# Designing a minibinder for a MoaD/ThiS family protein

How can a helical binder cover a patch where prolines and greasy side chains lie beside charged ones? Nonpolar surface is best shielded from water, while polar groups need either water or a partner. That is the problem posed by this MoaD/ThiS family protein from Acidobacteriota, here faced by an 88-residue minibinder.

Target sequence: MKIFIPTPLRVYADKQDAVQVDAQTVGEALSALTSQHPDLRKHLYSDEGKLRAFVNVYLNDEDVRYLPEKEGTTVSEADSLSIIPSIAGGR

Starting binder: SIAERVARTRPRAERLAAEAQELIDMAEAVGNEDELFQGMLEFLRLTLGMLQMLLNNGTDADYLSLTDADARELQDFLRRSRRAIEAQ

Computed backbone of the complex, before any changes:
Amino acid sequence: MKIFIPTPLRVYADKQDAVQVDAQTVGEALSALTSQHPDLRKHLYSDEGKLRAFVNVYLNDEDVRYLPEKEGTTVSEADSLSIIPSIAGGR
Amino acid sequence: SIAERVARTRPRAERLAAEAQELIDMAEAVGNEDELFQGMLEFLRLTLGMLQMLLNNGTDADYLSLTDADARELQDFLRRSRRAIEAQ
């Protein structure tokens, strides 16, 4: 599946606009992304290992925070993730 | 042509960099320690750093990789950041 990278972070992903990963859940996909591109980790995760409040992740068009299984949500090859900076409450 | 696309992109990158710098200065003057506000400030600094690297050391390929859609995404981020800073 593809994970789309916001423009300012692409330098940490070999200048790619999207990274291809193999994963069965949203959480596994994000883990694969940061394993392949370790320099992204500090921009996406807090020291406690949680996604930073500024970082939103969308599975296709849905914000993962509002899915029942959140990062445990199952994904397939046809799915994509988008990493989007959220400002002022993410409305 | 490649040269024409680079020539159009460079002044756009210059304007985006100038705005990002202005917003960084404003955000630092606000001094809000909230994690979300600090995350926004971090992303403004990353945006400025990326644009400065492009402007100072960018190859033709680097300029071509910053598409019109990417530039609009950056403009939208800067607009939303300005709203958040001015609401402080």

All structures and binding effects here are computed, and nothing has been measured.

At the start, binder helix 2 lays L36, F43, L46 and M50 against the target, while helix 4 adds L74 and F77. Binder E42, D62 and D70 form salt bridges with target R52, K15 and R10, respectively. Every substitution is in the binder, and each step is compared with the best design so far.

## Step 1

Q: What does F43M, in helix 2, do?

A: Predicted affinity is about the same. Phenylalanine rests on target P6, P8, L9, F54 and P85, and methionine keeps all but P6. A long, flexible nonpolar chain apparently can stand in for the ring. The starting design is retained.

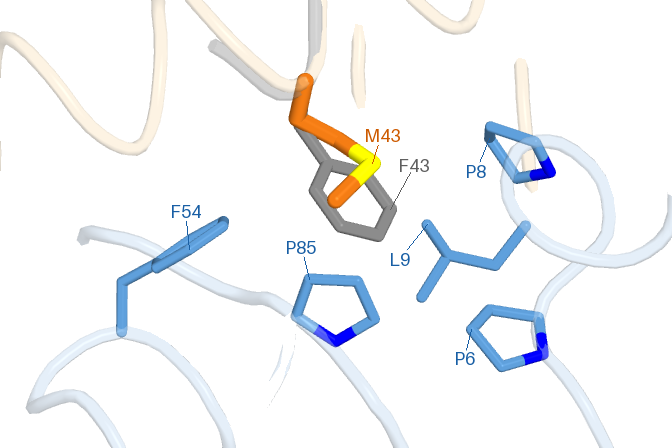
F43M near target P6, P8, L9, F54 and P85, with the old side chain gray, the new one orange and target residues blue. These views use one predicted model apiece and draw its polar contacts as dashes; the text follows the consensus of the predictions, so the two can differ.

## Step 2

Q: How does M50F, further along helix 2, fare?

A: It is predicted to boost binding. Methionine touches target T7, whereas phenylalanine also covers P8, and binder M53 now meets target V11. Aromatic faces often sit well against proline rings, which may explain the gain. M50F is carried forward.

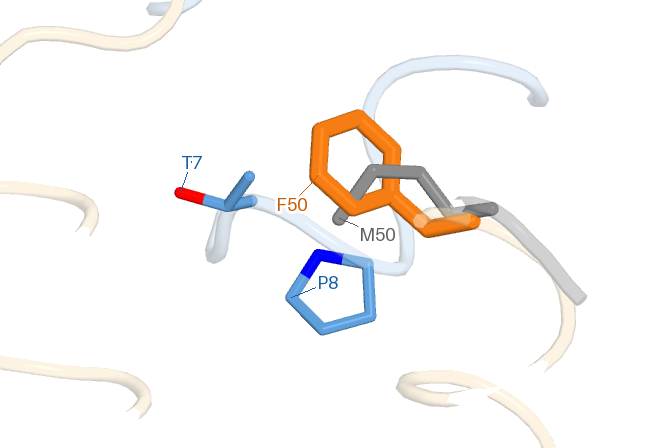
M50F beside target T7 and P8.

## Step 3

Q: What follows from M53I in helix 2?

A: Predicted affinity is lower. Methionine reaches target V11, but the shorter, branched isoleucine makes no lasting contact, so reach seems to matter. M53 stays.

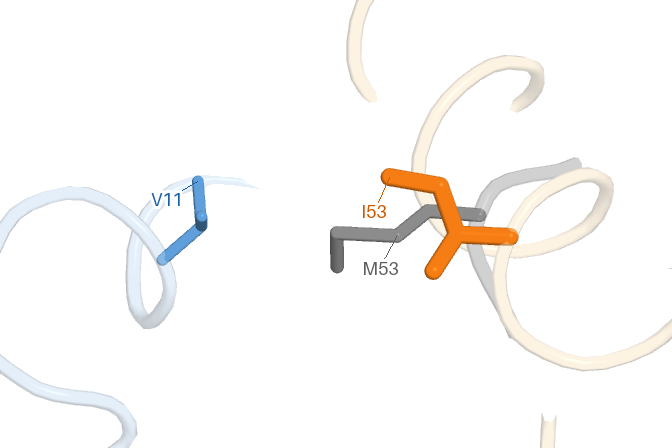
M53I with target V11.

## Step 4

Q: What about M53G with L78F in helix 4?

A: The pair is predicted to bind worse and is dropped. Glycine gives up target V11 and is a poor helix former, and binder L74 loses target T7. Neither residue at 78 steadily touches the target. The result agrees with step 3, although L78F could contribute.

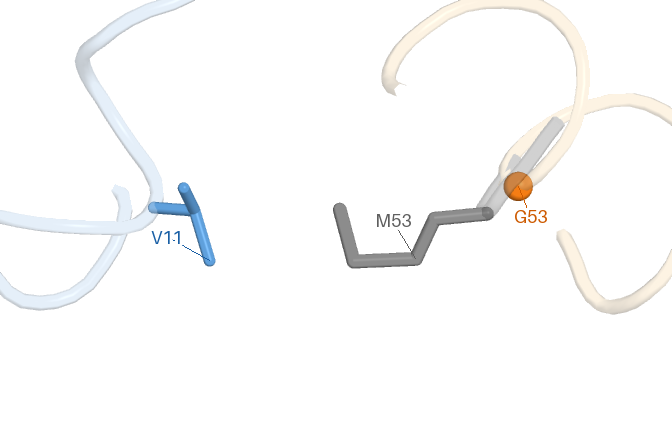
M53G with target V11.

## Step 5

Q: How does F43T compare?

A: Predicted affinity is far lower, so F43 stays. Of the ring's target partners, threonine keeps only P85, and binder F77 slips off that same proline. Unlike methionine, threonine is probably too short and polar to fill this hollow.

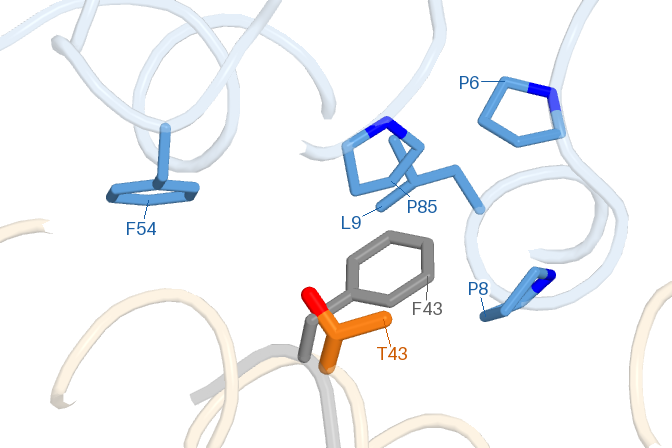
F43T among target P6, P8, L9, F54 and P85.

## Step 6

Q: What is the effect of L46F in helix 2?

A: It is predicted to diminish binding sharply and is discarded. Leucine contacts target H43, and phenylalanine adds L9. Binder E73 gains hydrogen bonds to target T7, but binder F77 loses target P85. The larger ring may shift how the helices sit.

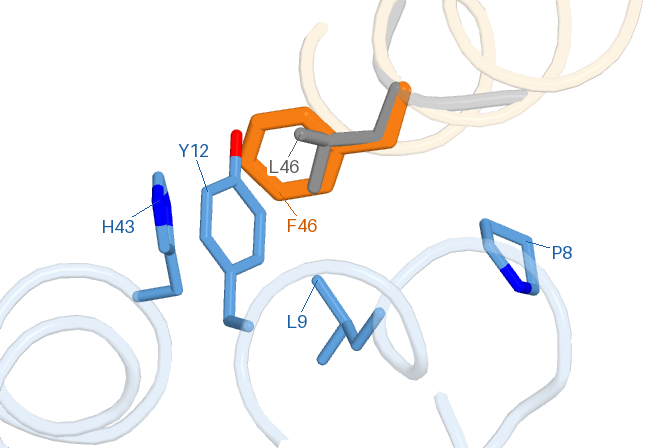
L46F near target P8, L9, Y12 and H43.

## Step 7

Q: What happens with L36M and G39L, both in helix 2?

A: The design is predicted to bind much worse, and neither is kept. Methionine holds target F54 but loses A88, while leucine presses on F54 where glycine only grazed it. Binder E35, E42 and F43 lose their contacts with target A53, H43 and P6, respectively. Bulk at 39 may prop the helix away, though the substitutions cannot be separated.

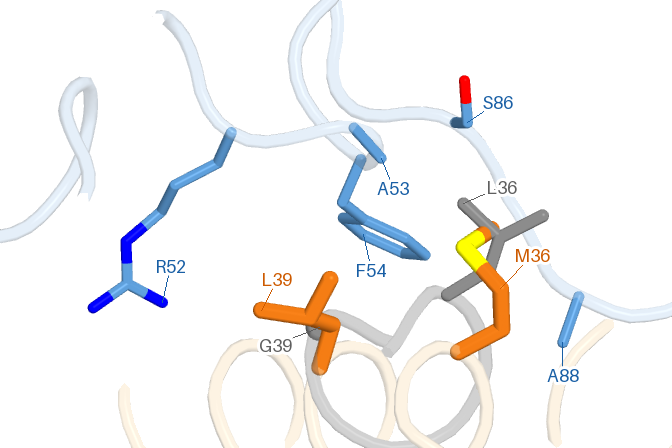
L36M and G39L near target R52, A53, F54, S86 and A88.

## Step 8

Q: How does T47Y, in helix 2, perform?

A: Predicted affinity falls steeply, so T47 stays. Tyrosine lies against target P8, which threonine only brushes, but binder F43, L74 and F77 lose target P6, P8 and P85, respectively. The ring appears to gain its place by displacing its neighbours.

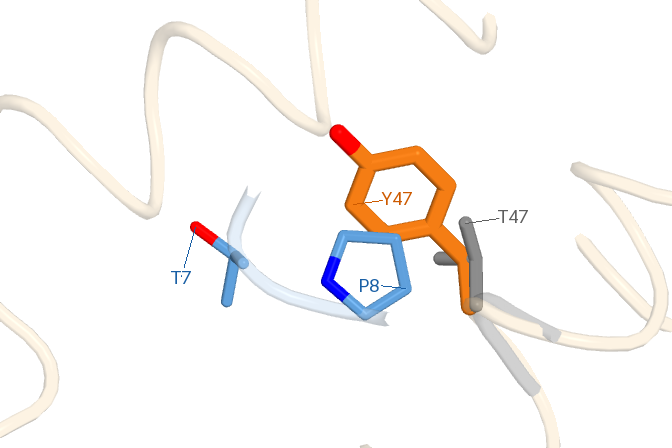
T47Y beside target T7 and P8.

## Step 9

Q: What do L46I and N57E, both in helix 2, do together?

A: They are predicted to diminish binding and are set aside. Isoleucine adds target P8 and L9 to H43, while position 57 has no steady contact before or after. As in step 6, binder E73 bonds to target T7 and binder F77 leaves target P85. The contacts do not clearly explain the decline.

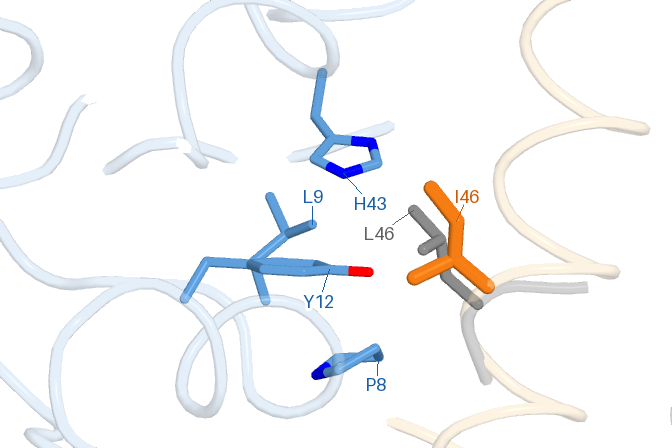
L46I near target P8, L9, Y12 and H43.

## Step 10

Q: What comes of G39F with E42Q in helix 2?

A: Predicted affinity is far lower, and the pair is dropped. No reliable bound arrangement emerges, so new contacts are unknown. Glutamine lacks the charge that pairs E42 with target R52, and phenylalanine may crowd target F54. Either could be responsible.

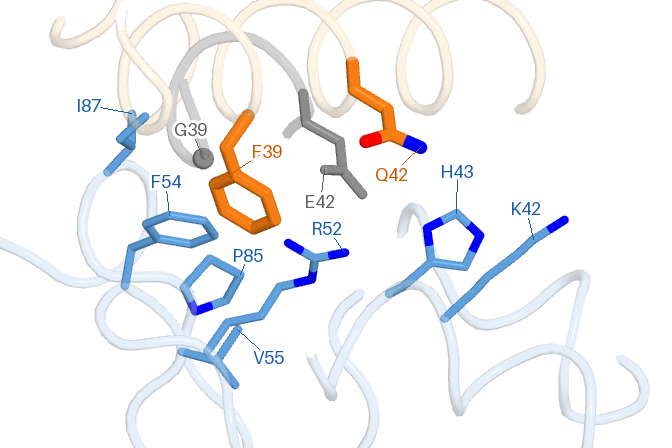
G39F and E42Q with target K42, H43, R52, F54, V55, P85 and I87.

## Step 11

Q: How does E42Y combined with T47Y fare?

A: This design is predicted to bind worse and is not kept. Y42 retains the hydrogen bond to target H43 and touches F54, but forfeits the R52 salt bridge. Y47 again sits on target P8, and binder F43 trades target P6 for V55. The decline is smaller than with T47Y alone, so Y42 may partly compensate.

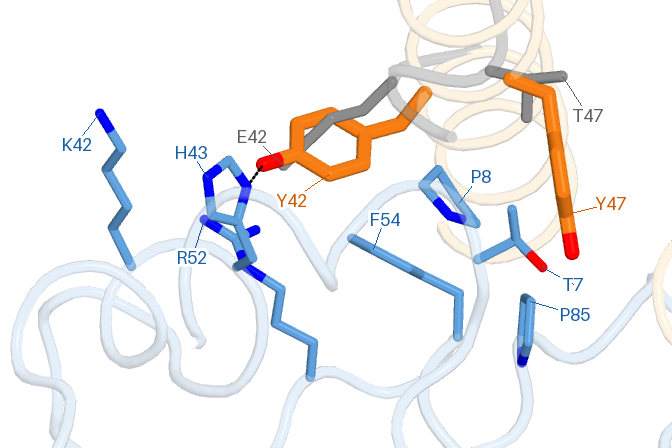
E42Y and T47Y with target T7, P8, K42, H43, R52, F54 and P85.

## Step 12

Q: What does M40P do in helix 2?

A: It is predicted to diminish binding greatly, so M40 stays. Proline meets target F54, which methionine only skims, but binder L36 loses F54, and binder E35 exchanges target A53 for a salt bridge with R52. Lacking a backbone NH, proline probably distorts the helix.

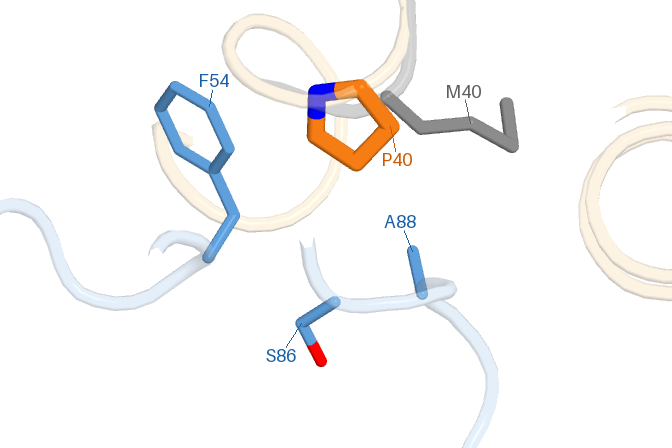
M40P near target F54, S86 and A88.

## Step 13

Q: What about F50H with D70Q in helix 4?

A: Predicted affinity is much lower, and both are discarded. Histidine keeps target T7 but loses P8, and binder M53 leaves target V11. Neutral glutamine cannot maintain the salt bridge with target R10. Both losses plausibly hurt, despite new hydrogen bonds from binder E73 to target T7.

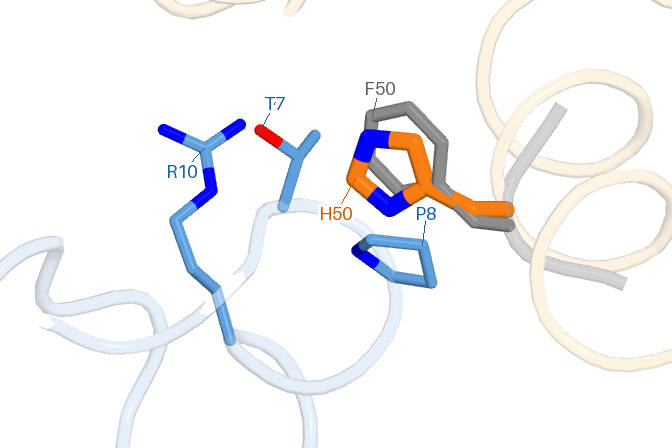
F50H near target T7, P8 and R10.

## Step 14

Q: What results from F43Y with the loop substitution L66F?

A: Predicted affinity is higher, and both are carried forward. Tyrosine holds target P6, P8 and P85 while giving up L9 and F54. F66 rests on target T7, which leucine only grazed. Binder E73 bonds to T7, and binder M53 loses target V11. Better coverage of T7 may help, but neither substitution can be credited alone.

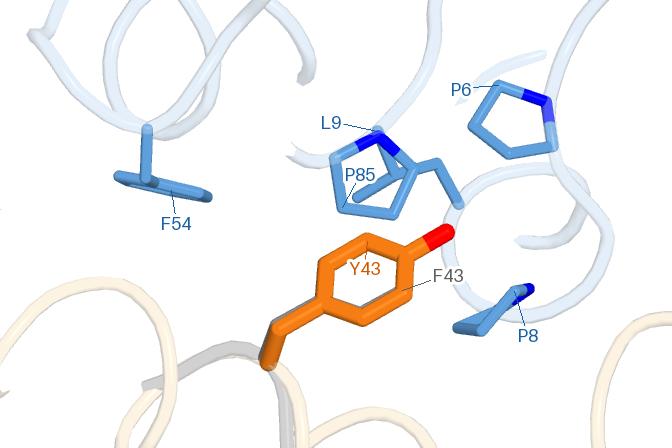
F43Y among target P6, P8, L9, F54 and P85.

## Step 15

Q: How do Y43M and F50Y fare together?

A: The pair is predicted to bind far worse and is dropped. Methionine swaps target P6 for F54, while Y50 touches target T7 just as F50 does. Methionine was tolerated in step 1, which casts suspicion on the hydroxyl at 50, but the background has changed and the contacts do not settle the cause.

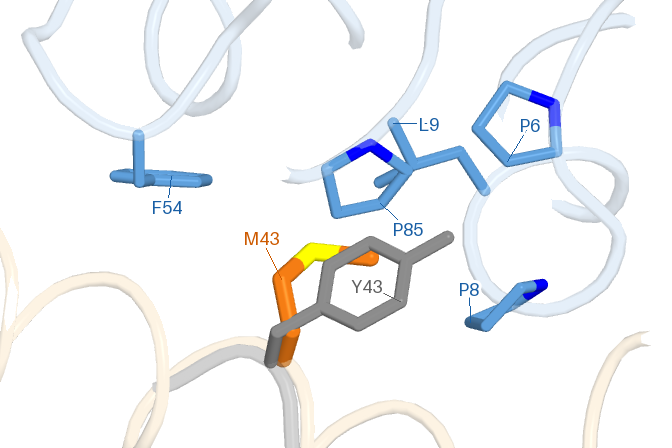
Y43M among target P6, P8, L9, F54 and P85.

## Step 16

Q: What is the effect of L36M with E42T?

A: Together they are predicted to diminish binding, so neither stays. Methionine keeps target A53 and F54 and trades A88 for S86. Short, uncharged threonine loses target R52 and finds no other partner. The missing salt bridge is a plausible cause, though it is not isolated.

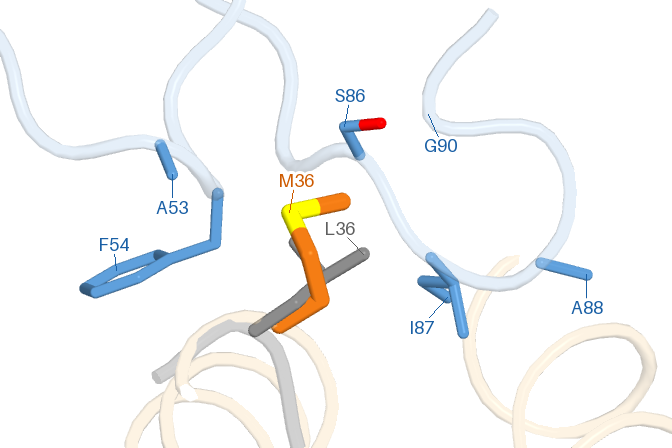
L36M near target A53, F54, S86, I87, A88 and G90.

## Step 17

Q: What happens with L46T and, in helix 4, F77Q?

A: The design is predicted to bind better, and both are carried forward. Position 46 moves from target H43 to P8. Q77 gives up target P85 and I87 and only skims P8. Binder L36 and M40 now reach target I87, and M40 also settles on F54. Smaller side chains may let helix 2 seat differently, with the credit belonging to the pair.

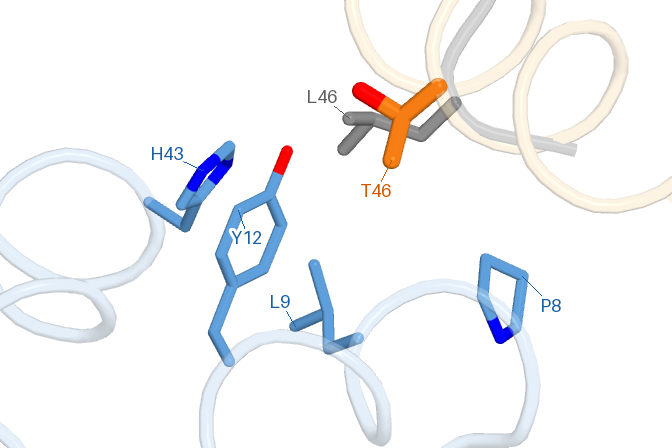
L46T near target P8, L9, Y12 and H43.

## Step 18

Q: What does D62Q, in helix 3, do?

A: Predicted affinity is lower, so D62 stays. Aspartate forms a salt bridge with target K15, whereas glutamine hardly reaches it. As the only substitution, it suggests that this charge pair is useful.

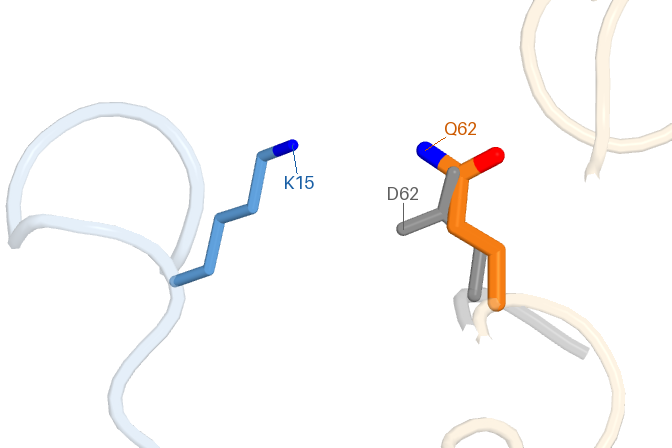
D62Q with target K15.

## Step 19

Q: How does E42Y with Y43H perform?

A: It is predicted to bind far worse and is discarded, with no trustworthy pose to inspect. The pair removes the charge facing target R52 and puts a smaller, polar ring where tyrosine covers target P8, L9, F54 and P85. Either change could matter.

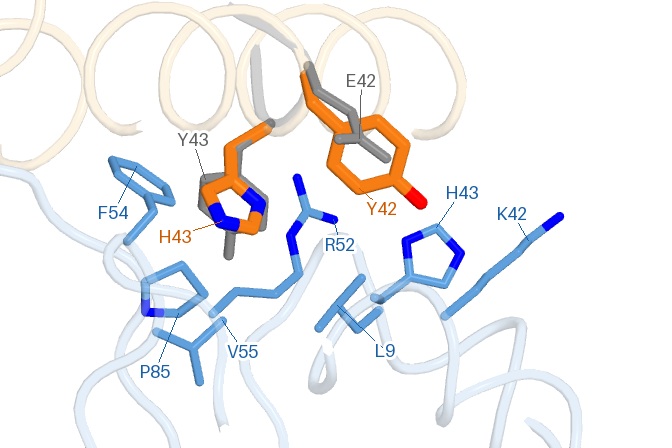
Y43H and E42Y laid onto the earlier design's pose, with target L9, K42, H43, R52, F54, V55 and P85.

## The final design

The best design comes from step 17 and carries F43Y, L46T, M50F, L66F and F77Q. Its predicted affinity is far higher than the starting design's, and its interface is modelled with confidence.

Final binder: SIAERVARTRPRAERLAAEAQELIDMAEAVGNEDELFQGMLEYLRTTLGFLQMLLNNGTDADYLSFTDADARELQDQLRRSRRAIEAQ

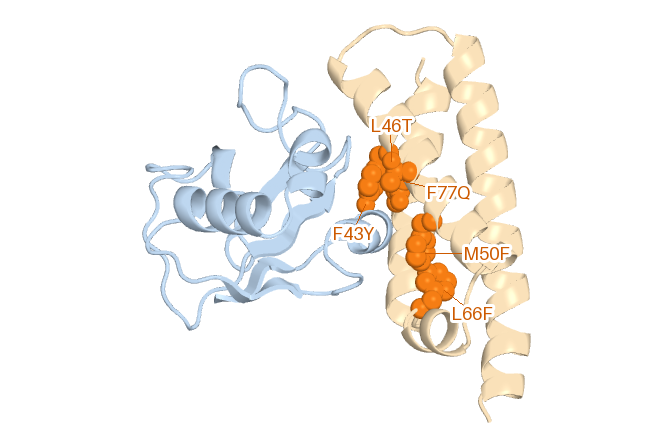
The final complex, with the target pale blue, the binder pale orange and side chains that differ from the start as orange spheres.

## What this target wants

The predictions favor a large, mostly nonpolar side chain at binder position 43, over target P8, L9, F54 and P85. Around target T7 and P8 they favor phenylalanine at 50, supported by F66, L74 and the small T46 and T47. Binder L36 and M40 cover target F54 and I87, and methionine's reach is preferred at 53.

Around this core, they favor acidic residues at 42, 62 and 70, facing target R52, K15 and R10, with the clearest evidence at 62. Binder E73 hydrogen-bonds to target T7, though those bonds also appear in designs predicted to bind worse.

They disfavor threonine at 43, proline at 40 and large rings at 46 or 47. On the weaker evidence of paired substitutions, they also disfavor bulk at 39 and polar rings at 50. An added contact seems worthwhile only if the rest of the interface stays well seated.